# Reading a minibinder interface with the sorting nexin-32 PX domain

The starting design is a 93-residue minibinder that lays its fourth strand along a strand of the human sorting nexin-32 PX domain and rests side chains against the neighbouring helical surface. All structures and binding effects here are inferred by computation, not observed experimentally.

Target: LQGDSSLQVEISDAVSERDKVKFTVQTKSCLPHFAQTEFSVVRQHEEFIWLHDAYVENEEYAGLIIPPAPPRPDFEASREKLQKLGEGDSSVTREEFAKMKQELEAEYLAIFKKTVAMHEVFLQRLAAHPTLRRDHNFFVFLEYGQDLS

Starting binder: SKRIVVSIPIDLPPGAKYVELTISVEDENGNVEASRPEIFKIDPDETPFDITEKYMRILQEEYPNAEVSYYLRANKKGEVFLNAEAILDEEEQ

In silico complex, binder last:
């Protein structure tokens, strides 16, 4: 905790594909557990939930505040609004249509950006926590090269 | 299959008439084989999505058999891009 930079975690890349987001989780560590000082894995939202649930179910952490799970990426509402707008309704002016479209597009981009940030904050809070940072499941989440299912 | 990837920035100056895109060629494993900037003329009030859709049509015209789509990408600084992608078939490579 005390300015310990021995475990640093970030999301170095995120790609939204068919409403599913793949997060590249990059770790820099000098802890003896890890064989490499820099490494990365690709994770999906469900694997963040797996990690969160593992913390919540662990009786050793009773009394600790577990960082809340990041929200599921959900672009459906924005996509539906854009689709309805594209179907055309002659009751709106061309200026009103352009403004509505621009606002919906900006909302879609903002949701993606916020989603990535919240998944990163979740991991960074775990990495900064003096107890939770040492968890075996966290280490697996950071380095295991296959899906956590 | 090789891919042509065009990265479009989402933060456009108001009233801009040009945008600088990054055009990359990636191999089947995602390695960047070539990359270059392109100064692309845009119409007033085009949004980044409008620009992306326009470039997708250009890619489809240039590579008629390619699978053309777009996706969102965020880098480590949290910067977001719209990427237009053409996945080339064997004849187009």
């Amino acid at each position: 905790l005390q300015g310990d930079s021995s475990l640093q975690v970030e999301i170095s890349d995120a790609v939204s594909e068919r409403d599913k987001v793949k997060f590249t989780v990059q770790t820099k560590s000098c802890l003896p557990h890890f064989a490499q000082t820099e490494f990365s894995v690709v994770r999906q939202h469900e694997e963040f939930i797996w990690l969160h649930d593992a913390y919540v179910e662990n009786e050793e952490y009773a009394g600790l505040i577990i960082p809340p799970a990041p929200p599921r990426p959900d672009f459906e509402a924005s996509r539906e609004k854009l689709q309805k707008l594209g179907e055309g309704d002659s009751s709106v002016t061309r200026e009103e249509f352009a403004k509505m479209k621009q606002e919906l597009e900006a909302e879609y981009l903002a949701i993606f950006k916020k989603t990535v940030a919240m998944h990163e904050v979740f991991l960074q809070r775990l990495a900064a926590h003096p107890t939770l940072r040492r968890d075996h499941n966290f280490f697996v989440f950071l380095e295991y090269g296959q899906d956590l299912s | 299959s090789k891919r042509i990837v065009v990265s479009i920035p989402i933060d456009l100056p108001p009233g801009a008439k040009y945008v600088e895109l990054t055009i990359s060629v990636e191999d089947e494993n995602g390695n960047v084989e070539a990359s270059r900037p392109e100064i692309f003329k845009i119409d007033p009030d085009e949004t980044p999505f409008d620009i992306t859709e326009k470039y997708m049509r250009i890619l489809q015209e240039e590579y008629p058999n390619a699978e053309v789509s777009y996706y969102l990408r965020a880098n480590k600084k949290g910067e977001v891009f719209l990427n237009a992608e053409a996945i080339l078939d064997e004849e187009e490579q």

Binder Leu72, Ala74 and Lys76 form backbone hydrogen bonds with target Ser16, Ala14 and Ser12. Binder Ile10, Phe49, Leu72, Ala74 and Val80 cover a hydrophobic patch comprising target Tyr108, Leu109, Phe112 and Val116. Salt bridges link binder Asp50 and Arg73 to target Lys101 and Asp13.

Each variant is built on the running best and compared with it. Residues belong to the binder unless assigned to the target.

## 1. Position 74

Problem: What does p.Ala74Met do on the pairing strand?

Solution: Predicted affinity holds steady, so the start stays. Methionine keeps alanine's contacts and reaches target Lys113, but Phe49 and Leu72 leave target Leu109, perhaps offsetting the gain.

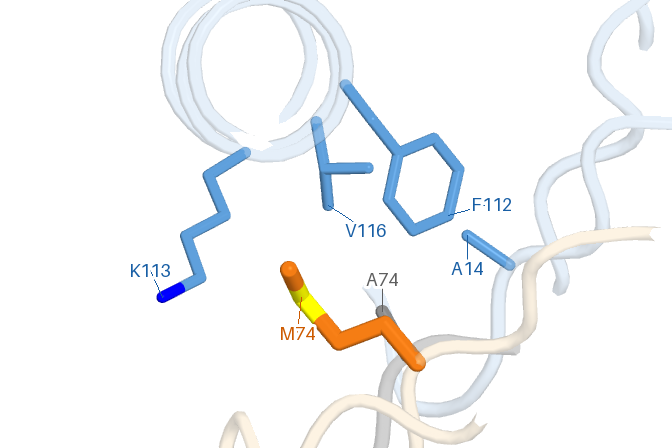
Binder p.Ala74Met (old side chain gray, new orange) with target Ala14, Phe112, Lys113 and Val116 (blue). Dashes in these pictures mark polar contacts in a single prediction; the text goes by what most predictions agree on, which may be fewer bonds.

## 2. Positions 2, 60, 70, 74

Problem: How do p.Lys2Leu, p.Gln60Arg, p.Tyr70Lys and p.Ala74Ile fare?

Solution: They are predicted to be tolerated, without benefit, and are dropped. Ile74 adds packing against target Ala14 and Lys113, while Phe49 loses target Tyr108. The other mutated sites make little or no contact.

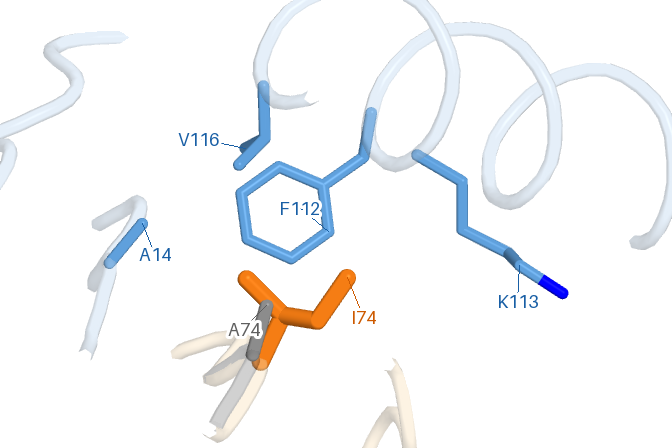
p.Ala74Ile with target Ala14, Phe112, Lys113 and Val116.

## 3. Position 75

Problem: What follows from p.Asn75Phe in strand 4?

Solution: The variant underperforms severely in silico and is discarded. Asparagine only grazes target Ile11 and Ser12, and with phenylalanine the binder cannot be placed reliably, so contacts offer no explanation.

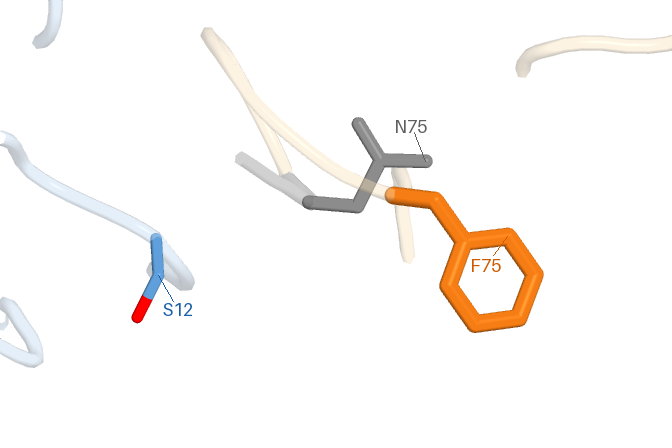
p.Asn75Phe with target Ser12.

## 4. Position 75 again

Problem: And p.Asn75His?

Solution: Predicted affinity falls, and asparagine stays. Histidine brushes target Ser12 and Asp13, with no steady contact lost. Both results suggest that rings fit poorly here.

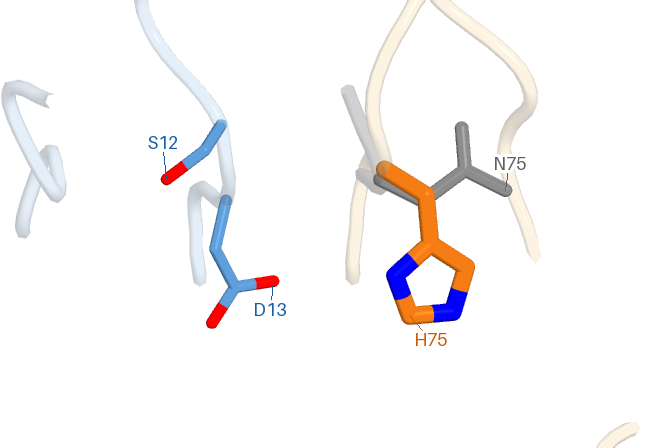
p.Asn75His with target Ser12 and Asp13.

## 5. Positions 45, 70, 74, 80

Problem: What comes of combining p.Asp45Leu, p.Tyr70Lys, p.Ala74Met and p.Val80Ile?

Solution: This variant outperforms the start in silico and becomes the running best. Unlike aspartate, loop residue Leu45 lies against target Arg94, Glu95 and Ala98, and nearby Asp43 gains a salt bridge to that arginine. Met74 reaches target Lys113 as Ile80 releases it. The newly engaged loop may help, but no mutation can be credited individually.

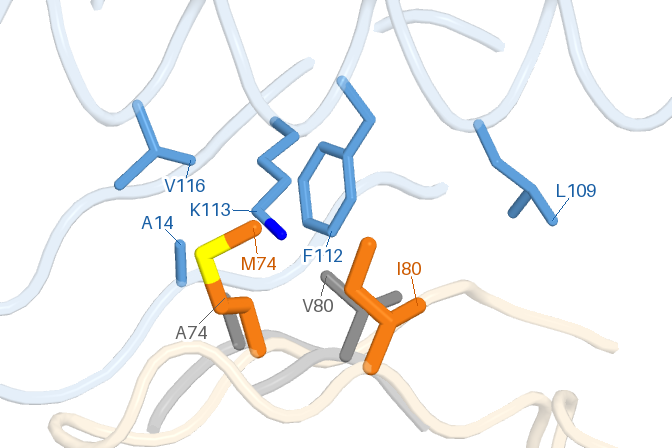
p.Ala74Met and p.Val80Ile with target Ala14, Leu109, Phe112, Lys113 and Val116.

## 6. Positions 50, 71, 73, 76

Problem: How does the complex respond to p.Asp50Tyr, p.Tyr71Ile, p.Arg73Met and p.Lys76Glu?

Solution: The set is predicted to destabilize it greatly and is rejected. No dependable arrangement emerges. Possible causes include removing the charges that pair with target Lys101 and Asp13, and placing Glu76 beside an acidic target strand.

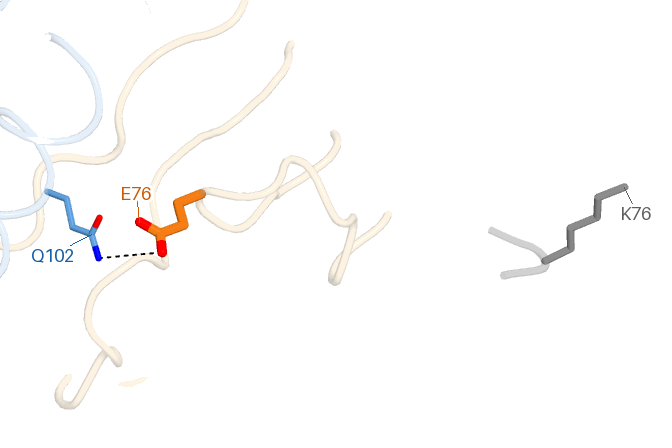
p.Lys76Glu with target Gln102, the old binder superimposed on the new pose.

## 7. Positions 24, 43, 68, 74

Problem: What about p.Ser24Glu, p.Asp43Glu, p.Val68Ile and p.Met74Leu?

Solution: Modelled binding is essentially unchanged, and the running best stands. Glu43 loses the bridge to target Arg94, suggesting that it is dispensable. Leu74 still covers target Phe112 and Val116, while positions 24 and 68 remain off the interface.

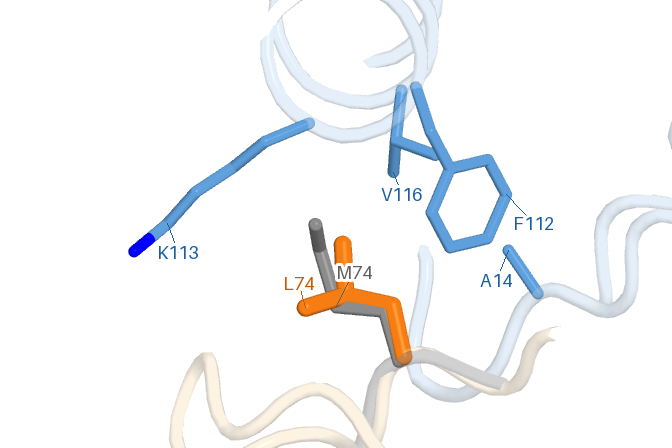
p.Met74Leu with target Ala14, Phe112, Lys113 and Val116.

## 8. Positions 10, 45, 70, 74

Problem: Where do p.Ile10Met, p.Leu45Glu, p.Lys70His and p.Met74Phe lead?

Solution: By the model, this variant is far less likely to bind, and it is dropped. Met10 and Phe49 both lose target Leu109, Glu45 trades packing for a bridge to target Arg94, and Phe74 misses target Lys113. Poorer hydrophobic fit is a plausible cause.

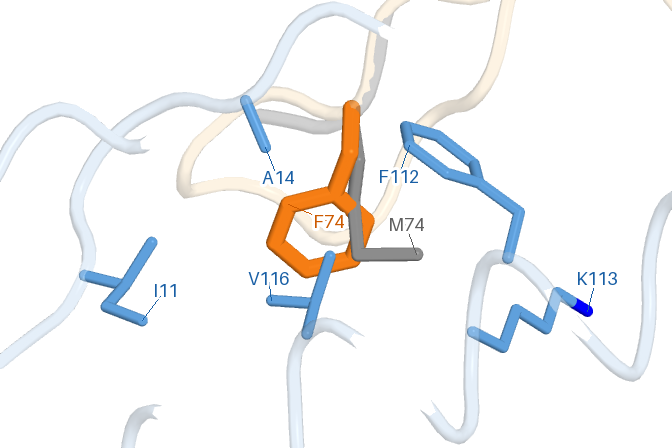
p.Met74Phe with target Ile11, Ala14, Phe112, Lys113 and Val116.

## 9. Position 10

Problem: What does the loop mutation p.Ile10Val change?

Solution: Predicted affinity rises slightly, giving a new running best. Valine, one carbon smaller, still meets target Leu109, and Ile80 regains target Lys113. The trim may let neighbouring side chains settle.

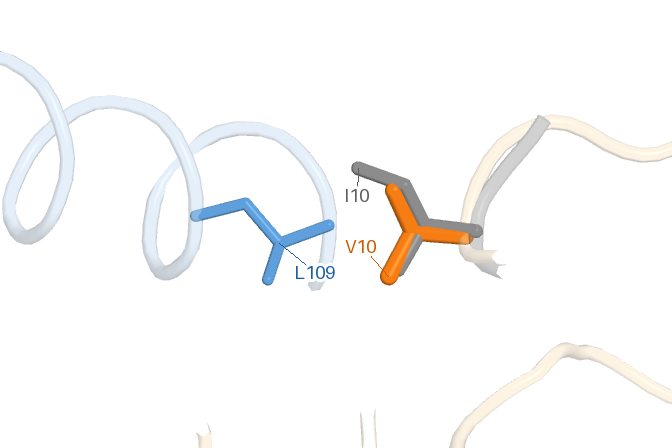
p.Ile10Val with target Leu109.

## 10. Positions 49, 72, 73, 74

Problem: How do p.Phe49Ile, p.Leu72Phe, p.Arg73Phe and p.Met74Arg perform?

Solution: They are predicted to be mildly damaging and are not kept. Ile49, in the helix, loses target Leu109, Phe73 cannot form a salt bridge with target Asp13, and Arg74 brings charge against hydrophobic target Phe112 and Val116. Backbone pairing survives, perhaps limiting the cost.

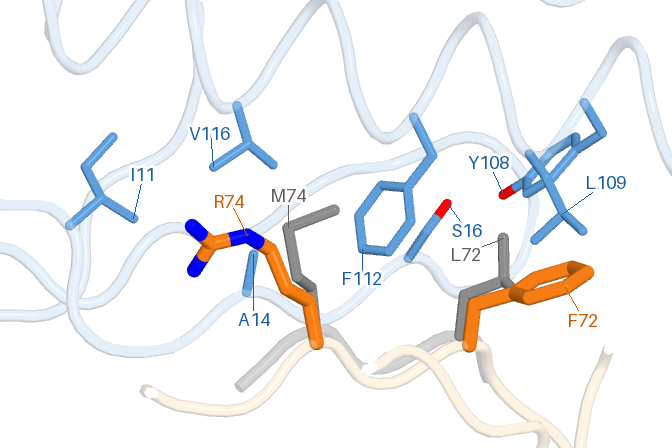
p.Leu72Phe and p.Met74Arg with target Ala14, Ser16, Tyr108, Leu109, Phe112 and Val116.

## 11. Positions 71, 72, 74, 76

Problem: What happens with p.Tyr71Asn, p.Leu72Glu, p.Met74Val and p.Lys76Asn?

Solution: The variant ties in silico, leaving the running best in place. Glu72 gives up target Leu109 but hydrogen-bonds to target Tyr108, and Val74 loses target Lys113 and Val116. The backbone bonds, which need no particular side chain, persist and may explain this tolerance.

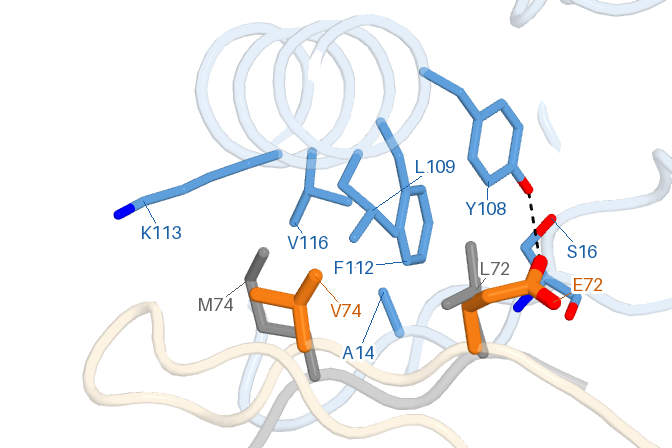
p.Leu72Glu and p.Met74Val with target Ala14, Ser16, Tyr108, Leu109 and Phe112.

## 12. Positions 55, 70, 73, 90

Problem: What is the effect of p.Tyr55Phe, p.Lys70Tyr, p.Arg73Gln and p.Glu90Asp?

Solution: Predicted affinity hardly moves, and none is adopted. Gln73 replaces the salt bridge to target Asp13 with a hydrogen bond, apparently an adequate substitute. The other sites scarcely engage the target.

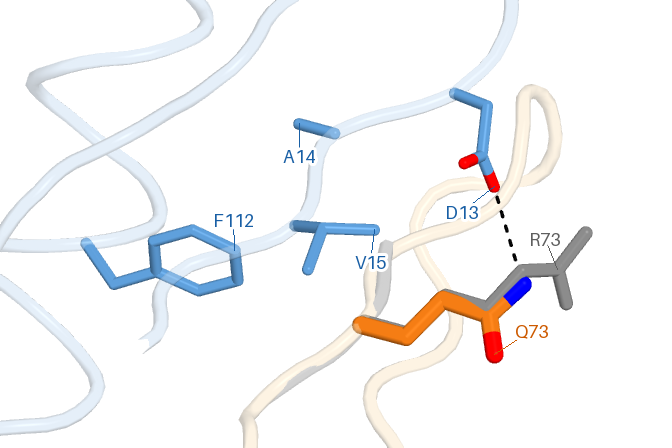
p.Arg73Gln with target Asp13, Ala14, Val15 and Phe112.

## 13. Positions 10, 45, 73, 76

Problem: How does a variant with p.Val10Ile, p.Leu45Gln, p.Arg73Val and p.Lys76Ser compare?

Solution: It underperforms in silico and is set aside. Val73 offers target Asp13 no polar partner, and packing loosens at positions 10 and 45, although Ser76 keeps its backbone bond. The losses may add up.

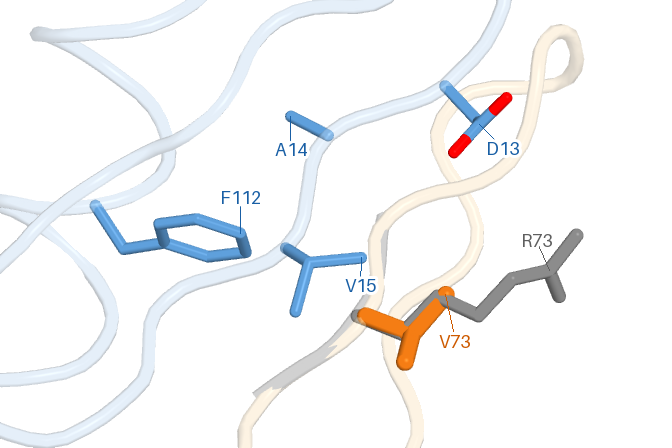
p.Arg73Val with target Asp13, Ala14, Val15 and Phe112.

## 14. Positions 40, 61, 85, 89

Problem: What results from p.Phe40Tyr, p.Glu61Lys, p.Glu85Arg and p.Asp89Ser?

Solution: The set is predicted to be slightly advantageous and is carried forward. Reversing the charge at position 85, in strand 5, creates a salt bridge with target Glu17. The other sites lack steady contacts, making this bridge a likely, though unproven, contributor.

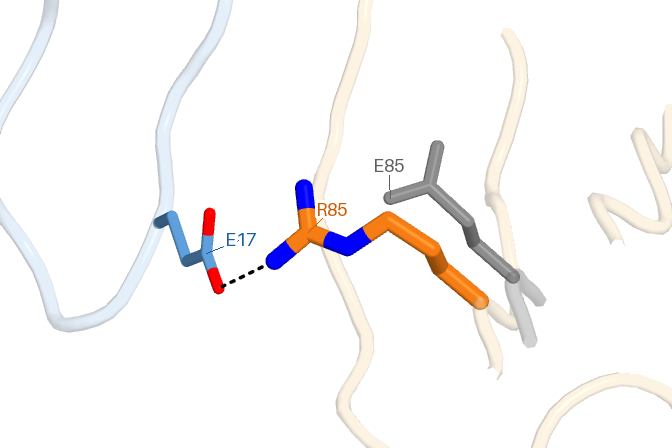
p.Glu85Arg with target Glu17.

## 15. Positions 32, 36, 70, 73

Problem: What do p.Val32Ile, p.Arg36Lys, p.Lys70Tyr and p.Arg73Gln do together?

Solution: By the model, binding is about as likely as before, so the running best remains. Gln73 again hydrogen-bonds to target Asp13, Tyr70 merely skims the target, and the other sites stay clear of it.

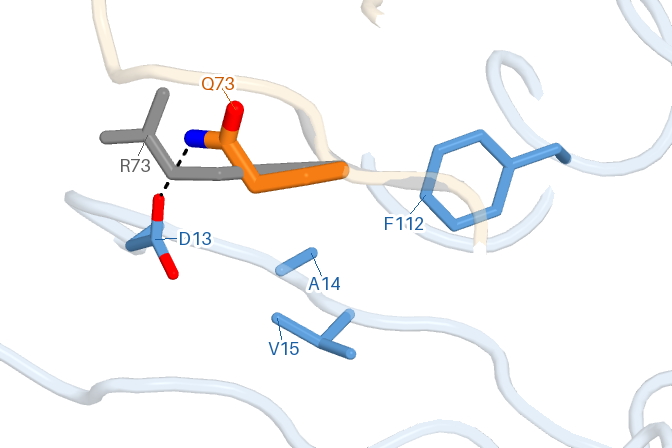
p.Arg73Gln with target Asp13, Ala14, Val15 and Phe112.

## 16. Positions 47, 49, 73, 76

Problem: How do p.Thr47Leu, p.Phe49Arg, p.Arg73His and p.Lys76His turn out?

Solution: Predicted affinity falls, and they are discarded. Leu47 cannot keep threonine's hydrogen bond to target Glu105. Arg49 pairs with that glutamate but abandons target Leu109, and the histidines forfeit salt bridges to target Asp13 and Glu10. The new charge pair seems insufficient compensation.

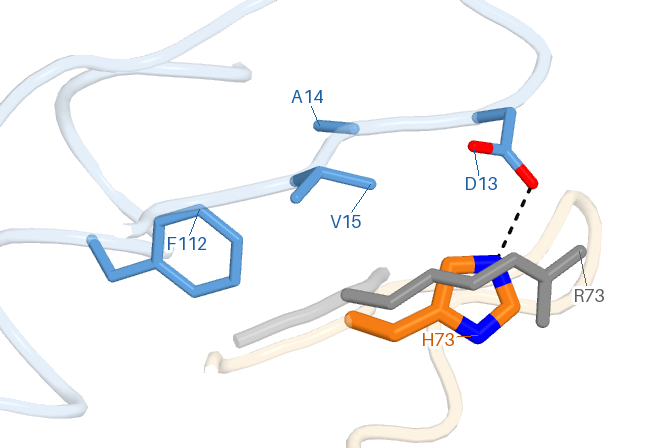
p.Arg73His with target Asp13, Ala14, Val15 and Phe112.

## 17. Positions 2, 45, 60, 62

Problem: What follows from p.Lys2Leu, p.Leu45Gly, p.Gln60Arg and p.Glu62Lys?

Solution: They are predicted to be tolerated but do not displace the running best. Gly45 loses leucine's packing against target Arg94 and Ala98, while the other sites make no steady contact. That packing therefore appears nonessential.

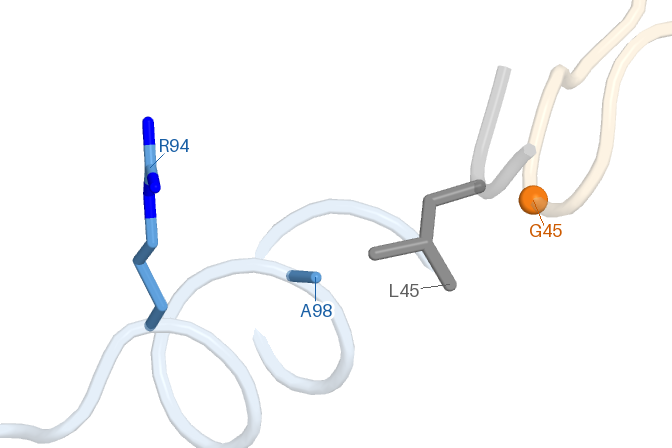
p.Leu45Gly with target Arg94 and Ala98.

## What this target wants

The overall best is variant 14, which includes the mutations of variants 5 and 9. It far outperforms the start in silico, and its interface is modelled with confidence.

Final binder: SKRIVVSIPVDLPPGAKYVELTISVEDENGNVEASRPEIYKIDPLETPFDITEKYMRILQKEYPNAEVSKYLRMNKKGEIFLNARAILSEEEQ

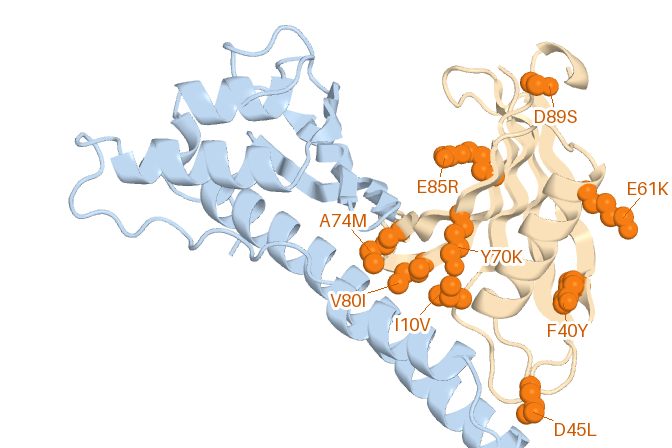
The final complex, with the target pale blue, the binder pale orange and side chains that differ from the start as orange spheres.

The predictions favor backbone pairing from binder positions 72, 74 and 76 to the target strand, alongside hydrophobic cover for target Leu109, Phe112 and Val116. Val10, Phe49, Leu72 and Ile80 supply that cover, together with methionine or another nonaromatic hydrophobic residue at 74. Position 72 can accept glutamate in at least one combination, and Leu45 appears optional.

Around this core they favor complementary polar groups: arginine or glutamine at 73 for target Asp13, Arg85 for target Glu17, Thr47 for target Glu105 and Asp50 for target Lys101.

The clearest thing to avoid is phenylalanine or histidine in place of Asn75. On the weaker evidence of combined mutations, the predictions also disfavor replacing Phe49, putting a nonpolar residue at 73, and placing phenylalanine or arginine at 74.